Mutating a nanobody against 2-iminobutanoate/2-iminopropanoate deaminase

The nanobody covers a patch formed mainly by two helices of 2-iminobutanoate/2-iminopropanoate deaminase from Alphaproteobacteria, a surface where glutamates lie among small and nonpolar residues.

Target sequence: MFGVRSLEEGQPMKIVKSPAVNVPISAAIETGDLVFLSGQIAFREGKIAGETVAEQTEVVIDALEGVLAELGLTLDNVVKTSVWLTDASLFGEFNGVYAERFKAPCPARSTVISGLALPGALVEIDAIASRTSQRG

Starting nanobody: EVQLVESGGGLVQAGGSLRLSCVASGIIIDNRLMAWYRQPPGNERDWVATIVRDLIFLADSVKGRFTVSRDNAKNTLYLQMNSLEPEDTATYYCWDRKQKIWGQGTLVTVSS

The two are predicted to dock like this:
Amino acid sequence: MFGVRSLEEGQPMKIVKSPAVNVPISAAIETGDLVFLSGQIAFREGKIAGETVAEQTEVVIDALEGVLAELGLTLDNVVKTSVWLTDASLFGEFNGVYAERFKAPCPARSTVISGLALPGALVEIDAIASRTSQRG
Amino acid sequence: EVQLVESGGGLVQAGGSLRLSCVASGIIIDNRLMAWYRQPPGNERDWVATIVRDLIFLADSVKGRFTVSRDNAKNTLYLQMNSLEPEDTATYYCWDRKQKIWGQGTLVTVSS
């Protein structure tokens, strides 16, 4: 939920709406040079898409890329990611897909083990992008 | 038509070695994200290894024992399995991320 009144005074925001009706989140908020993307899980057509964390990571990164594209940006504009995995054993498999999608020089990253809000989700990723800077 | 065909499985004594092959047709494997999975009898399919460009990621259970490579001239992905243990008994599958396809699998049986 974004839209604090003090941000309007010389820091205009661009808002990418969530495609889901009646959810209290924006898909992304751009303020100044920075774009804050909501976390994505592999949710498609009412269910979790992908049996493996590799498959789910692909869906998640596709979703982030789609949101960035609405702002005229690409994954190369991402400067920071946060990654939540449901189990430590998923890390190598996740990381292989991540390495394919986020080429060097890679974004800064936090990766942690945590439960996720929806059953069946194995991975969640959010991102911060820069309008004016590209990593590669 | 894209196909992945695994071979090289068989019966081997614990401590032994095998090299599995995954021959691809309809795609050129160079730089692609490809992976090995295995399915032990009566269990779910487990991730074993991924190769993408020149990066290799291995499951903890196989680190130090298994390696992955590819031969672009033969369009073939390899899994070299050393120091095999009975727990490595499984059908091994090759997977290509971009095409989202699996091979038919090759059975590895490790006897104690």

Numbering is sequential along each chain. One target helix presents A54, E55 and E58, with T52 in the loop before it, and the other presents residues from G92 to R101. At the start, binder L33, V52, R53 and F57 meet the second helix, framework residues Y37 and W47 gather around target E93, and W95 and R97 of CDR3 reach the first helix. Structures and outcomes alike come from computation, with no laboratory measurement behind them. Each variant is compared with the current lead, initially the starting nanobody.

D30E with R53K is predicted to weaken binding greatly. In the lead, binder R53 hydrogen-bonds to the backbone of target A99, while D30 has no steady contact. The variant cannot be placed reliably on the target. Both mutations preserve charge, and the contacts do not explain so large a loss.

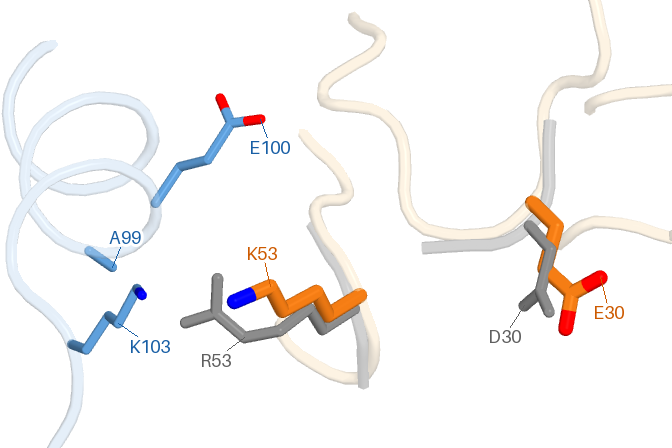
Binder R53K and D30E with target A99, E100 and K103, showing old side chains in gray, new ones in orange and target residues in blue. These views use one predicted model apiece and draw its polar contacts as dashes; the description keeps to bonds found in a majority of the models.

N31G, L58Y and Q99A together leave predicted binding about the same. None of these binder positions holds a steady contact before or after, which may be why they tolerate change. Binder R97 stops packing against target E100, and the mutations are not kept.

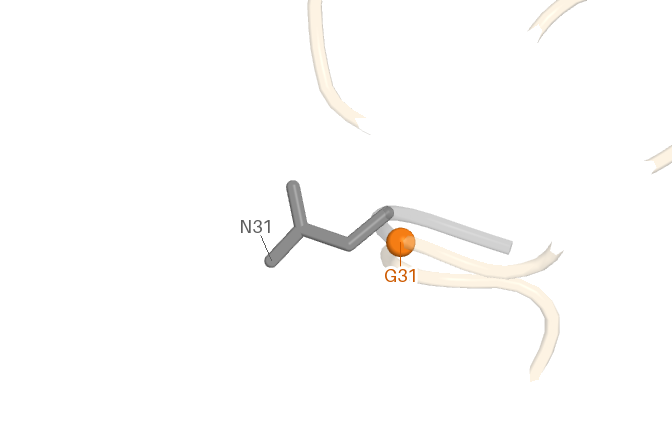
Binder N31G, with no target residue near enough to be drawn.

Pairing M34L with R97Y is predicted to strengthen binding. Binder R97 forms salt bridges with target E58 and E100, but also lies near the positive charge of target R101. The tyrosine instead rests against target A54 and V97, while other binder residues take over the salt bridges: R53 with target E100, and K100 with target E58. Binder W95 loses its contact with target A54. Nonpolar packing and relief from repulsion plausibly help, although M34L could contribute without touching the target. This variant becomes the current lead.

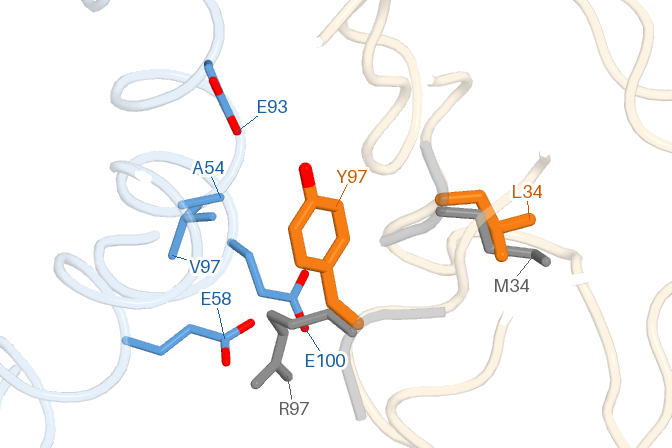
Binder R97Y and M34L with target A54, E58, E93, V97 and E100.

With L55I and Y97R, binding is predicted to weaken. The restored arginine regains its salt bridges along with its closeness to target R101, and binder K100 loses its bridge to target E58. Binder position 55 gives up a faint contact with target A99, though Y37 and W95 gain packing. The result fits the idea that arginine carries a cost here, but L55I may share the responsibility. The lead stays.

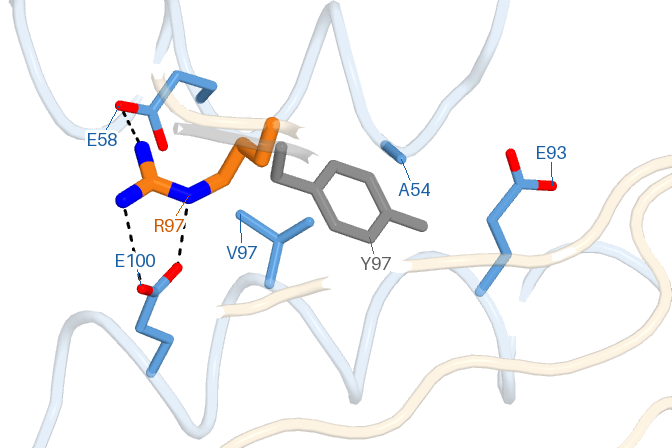
Binder Y97R among target A54, E58, E93, V97 and E100.

The combination of L33I, T50D and Y97V is predicted to weaken binding sharply. In the lead, binder L33 lies against target V97 and E100, and T50 grazes target G96. No dependable pose emerges for the variant. Possibly the aspartate is unwelcome near an acidic surface, or the beta-branched replacements cannot reproduce the packing of leucine and tyrosine.

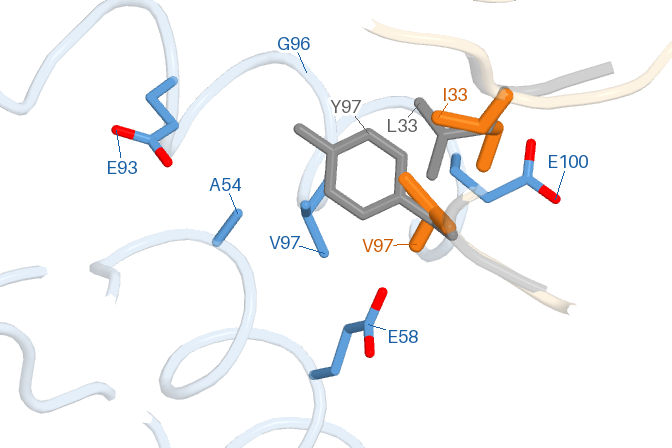
Binder Y97V and L33I, laid onto the lead's pose, with target A54, E58, G96, V97 and E100.

For D30E, R53K and L55Y, predicted binding is essentially unchanged. Binder K53 keeps the hydrogen bond to the backbone of target A99 but lacks the salt bridge to target E100. Binder Y55 packs against that alanine, which leucine only brushes, and L33 adds a contact with target G96. Thus the pair that fared badly in the starting nanobody is tolerated in this setting. The lead is retained.

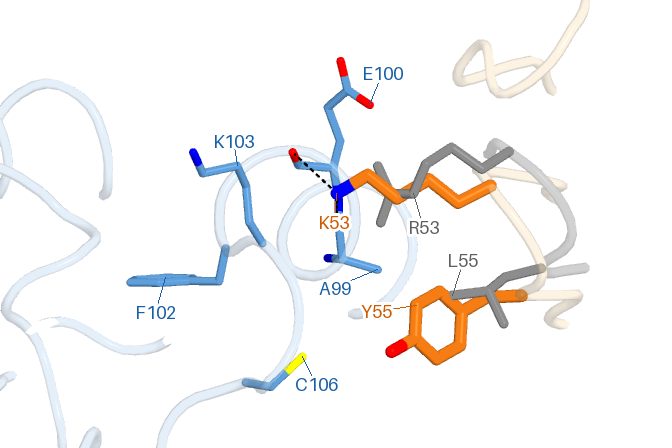
Binder R53K and L55Y beside target A99, E100, F102, K103 and C106.

V52G, Y97L and K100N are predicted to weaken binding severely. All three alter binder residues with a role in the lead: V52 packs against target E100, Y97 covers target A54 and V97, and K100 pairs with target E58. Removing a side chain and a charge while reshaping another contact may be too much at once, but the variant's placement is too uncertain to tell.

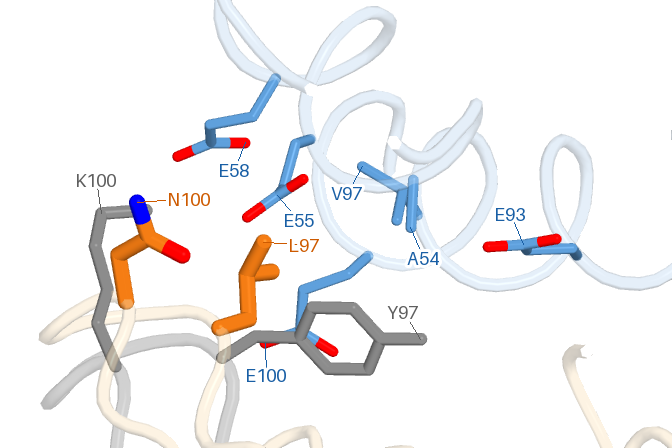
Binder Y97L and K100N with target A54, E55, E58, V97 and E100.

Combining L55G with F57T also gives much weaker predicted binding. The ring of binder F57 lies across target G92, N95, G96 and A99, where the glycines leave the helix face open to a broad, flat side chain. Threonine probably cannot cover that area, and glycine at binder position 55 may loosen the loop. The variant has no reliable pose against which to check either idea.

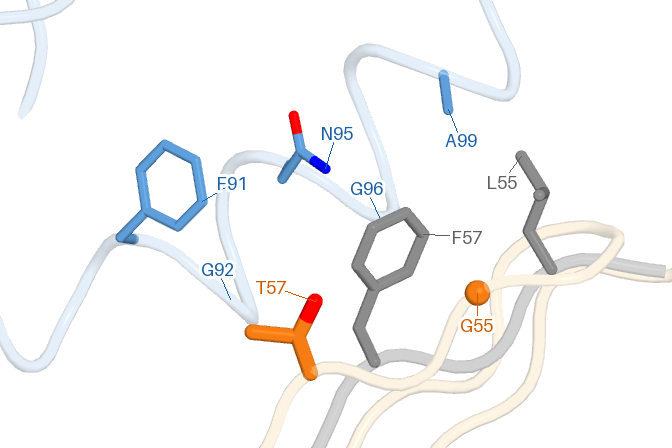
Binder F57T and L55G with target F91, G92, N95, G96 and A99.

R53K together with Q99S is predicted to strengthen binding. The lysine again keeps the backbone hydrogen bond to target A99 and gives up the salt bridge to target E100, while binder position 99 stays out of steady contact. Packing shifts nearby: binder V52 gains target G96, W95 regains target A54, and Y97 trades that alanine for target E58. A subtly better fit may explain the gain, though neither mutation can be credited alone. Both pass into the current lead.

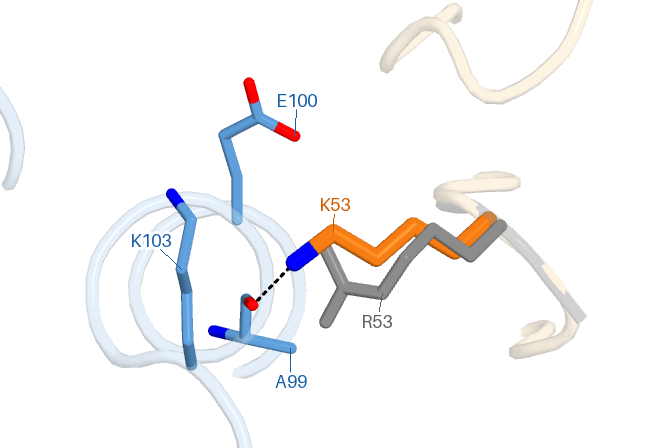
Binder R53K next to target A99, E100 and K103.

Introducing L33V, T50P and F57I is predicted to weaken binding by a wide margin. The model finds no convincing arrangement for this complex. Valine may fall short of target V97 and E100, and isoleucine lacks the ring that spans the target's glycines. Proline also removes a backbone hydrogen-bond donor and could distort the binder strand leading into CDR2.

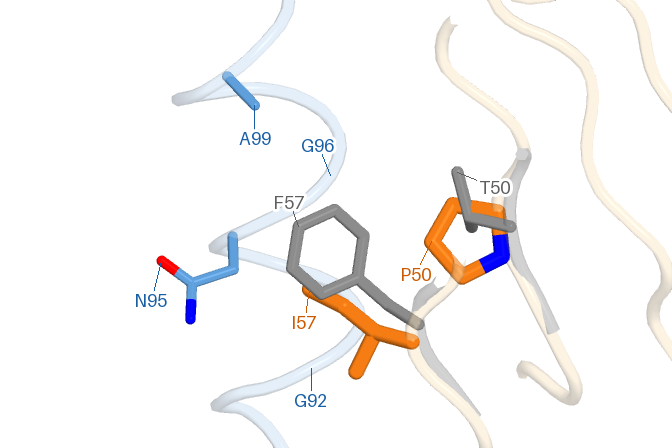
Binder F57I and T50P, overlaid on the lead's pose, with target G92, N95, G96 and A99.

Predicted binding falls steeply with L33S, V52L and K53H. In the lead, binder L33 and V52 together cover target G96, V97 and E100, beside the backbone hydrogen bond from K53. Serine would offer less nonpolar surface, and leucine might crowd the helix. These remain inferences, since the variant has no trustworthy pose.

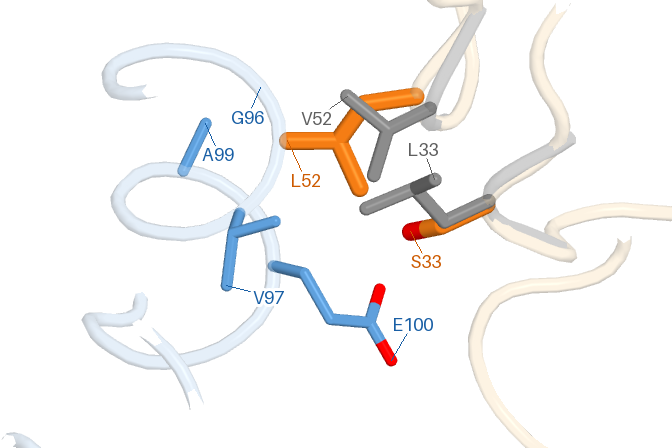
Binder L33S and V52L, placed on the lead's pose, with target G96, V97, A99 and E100.

F57E plus Y97R is predicted to weaken binding greatly. Binder E57 touches target G92 and hydrogen-bonds to target N95, but loses the ring's packing on N95, G96 and A99. Binder R97 bridges target E58 and E100, once more close to target R101, while binder K53 loses its hydrogen bond and K100 its salt bridge. The new polar contacts apparently do not repay these losses, and the lead stands.

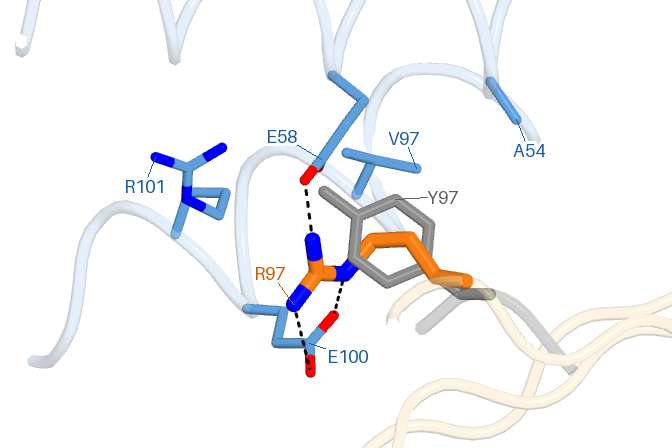
Binder Y97R with target A54, E58, V97, E100 and R101.

A variant carrying N31L and F57L is expected to bind far more weakly. Binder N31 only skims target E100 in the lead, whereas F57 is extensively engaged. No clear pose is found. Leucine preserves nonpolar character at position 57, so the ring's shape may matter, although N31L could also be costly.

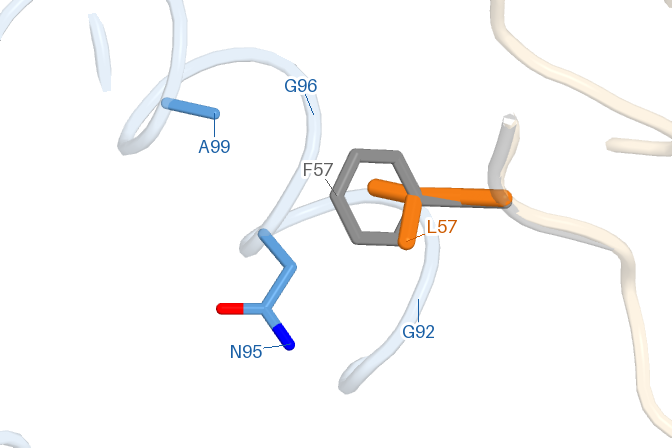
Binder F57L, superimposed on the lead's pose, with target G92, N95, G96 and A99.

Together, N31Y, L33I and F57Y are predicted to weaken binding drastically. Again the binder cannot be positioned with confidence. Tyrosine keeps the ring at position 57, but its hydroxyl may fit poorly against the target helix. Equally, added bulk at binder position 31 or altered branching at 33 could disturb packing around target E100.

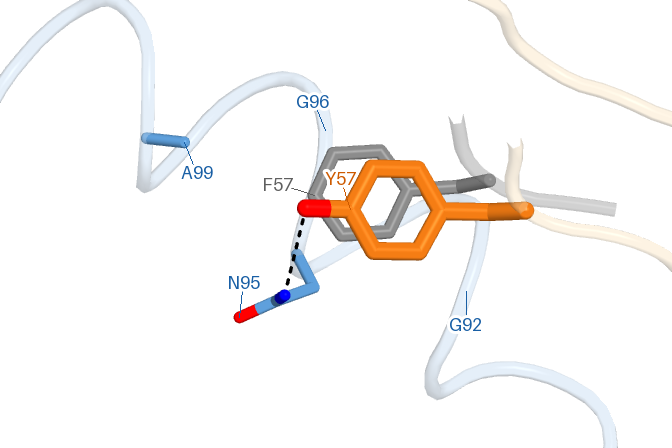
Binder F57Y facing target G92, N95, G96 and A99.

D54E, L55Y and Y97K are predicted to strengthen binding. Binder K97 forms salt bridges with target E58 and E100 without the close approach to target R101 seen for arginine, while binder K100 releases E58. Binder Y55 packs against target A99, and K53 adds packing and a backbone hydrogen bond with target E100. Binder position 54 makes no steady contact either way. Better charge placement and fuller coverage of the helix are plausible reasons, though their shares cannot be separated. All three mutations are kept.

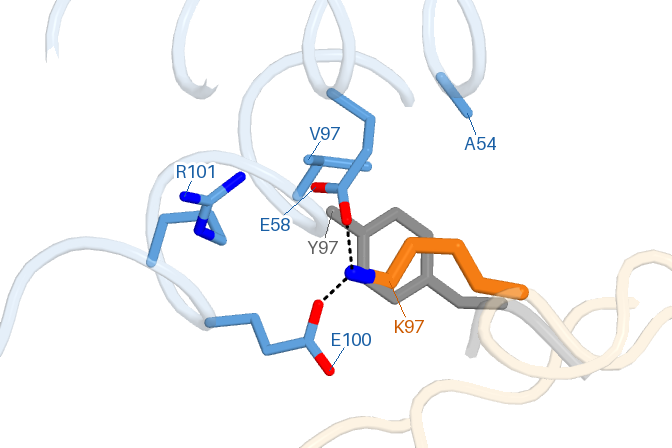
Binder Y97K with target A54, E58, V97, E100 and R101.

This last variant is the best overall, with a confidently modelled interface and far stronger predicted binding than the start. It carries M34L, R53K, D54E, L55Y, R97K and Q99S.

Final nanobody: EVQLVESGGGLVQAGGSLRLSCVASGIIIDNRLLAWYRQPPGNERDWVATIVKEYIFLADSVKGRFTVSRDNAKNTLYLQMNSLEPEDTATYYCWDKKSKIWGQGTLVTVSS

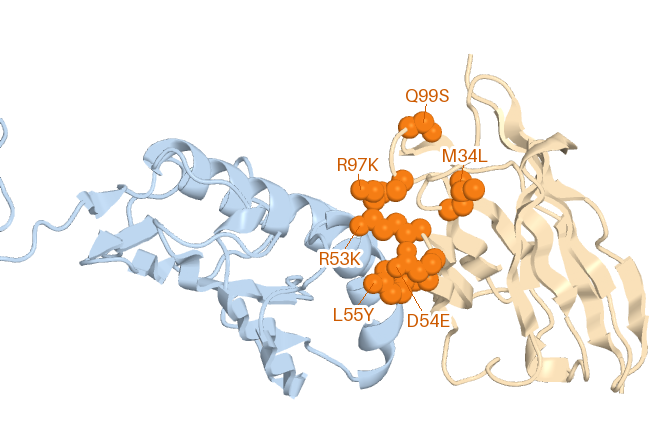
The final complex, with the target in pale blue, the binder in pale orange and side chains that differ from the start as orange spheres.

Against this target, the predictions favor nonpolar cover over the glycine-bearing helix, with positive charge directed at the neighboring glutamates. That means phenylalanine at binder position 57, leucine at 33 and valine at 52. Every variant replacing one of them has much weaker predicted binding, though always alongside other mutations. Binder Y37, W47 and W95 supply further aromatic contacts, but their replacement is untested. At binder position 53, lysine or arginine can hydrogen-bond to the backbone of target A99, and tyrosine at 55 can pack against the same residue.

At binder position 97, the favored designs use lysine to pair with target E58 and E100, or tyrosine to pack while binder K100 supplies a salt bridge. The predictions argue against arginine there, close to target R101, against trading the ring at 57 for a small or charged side chain, and, more tentatively, against aspartate or proline at binder position 50.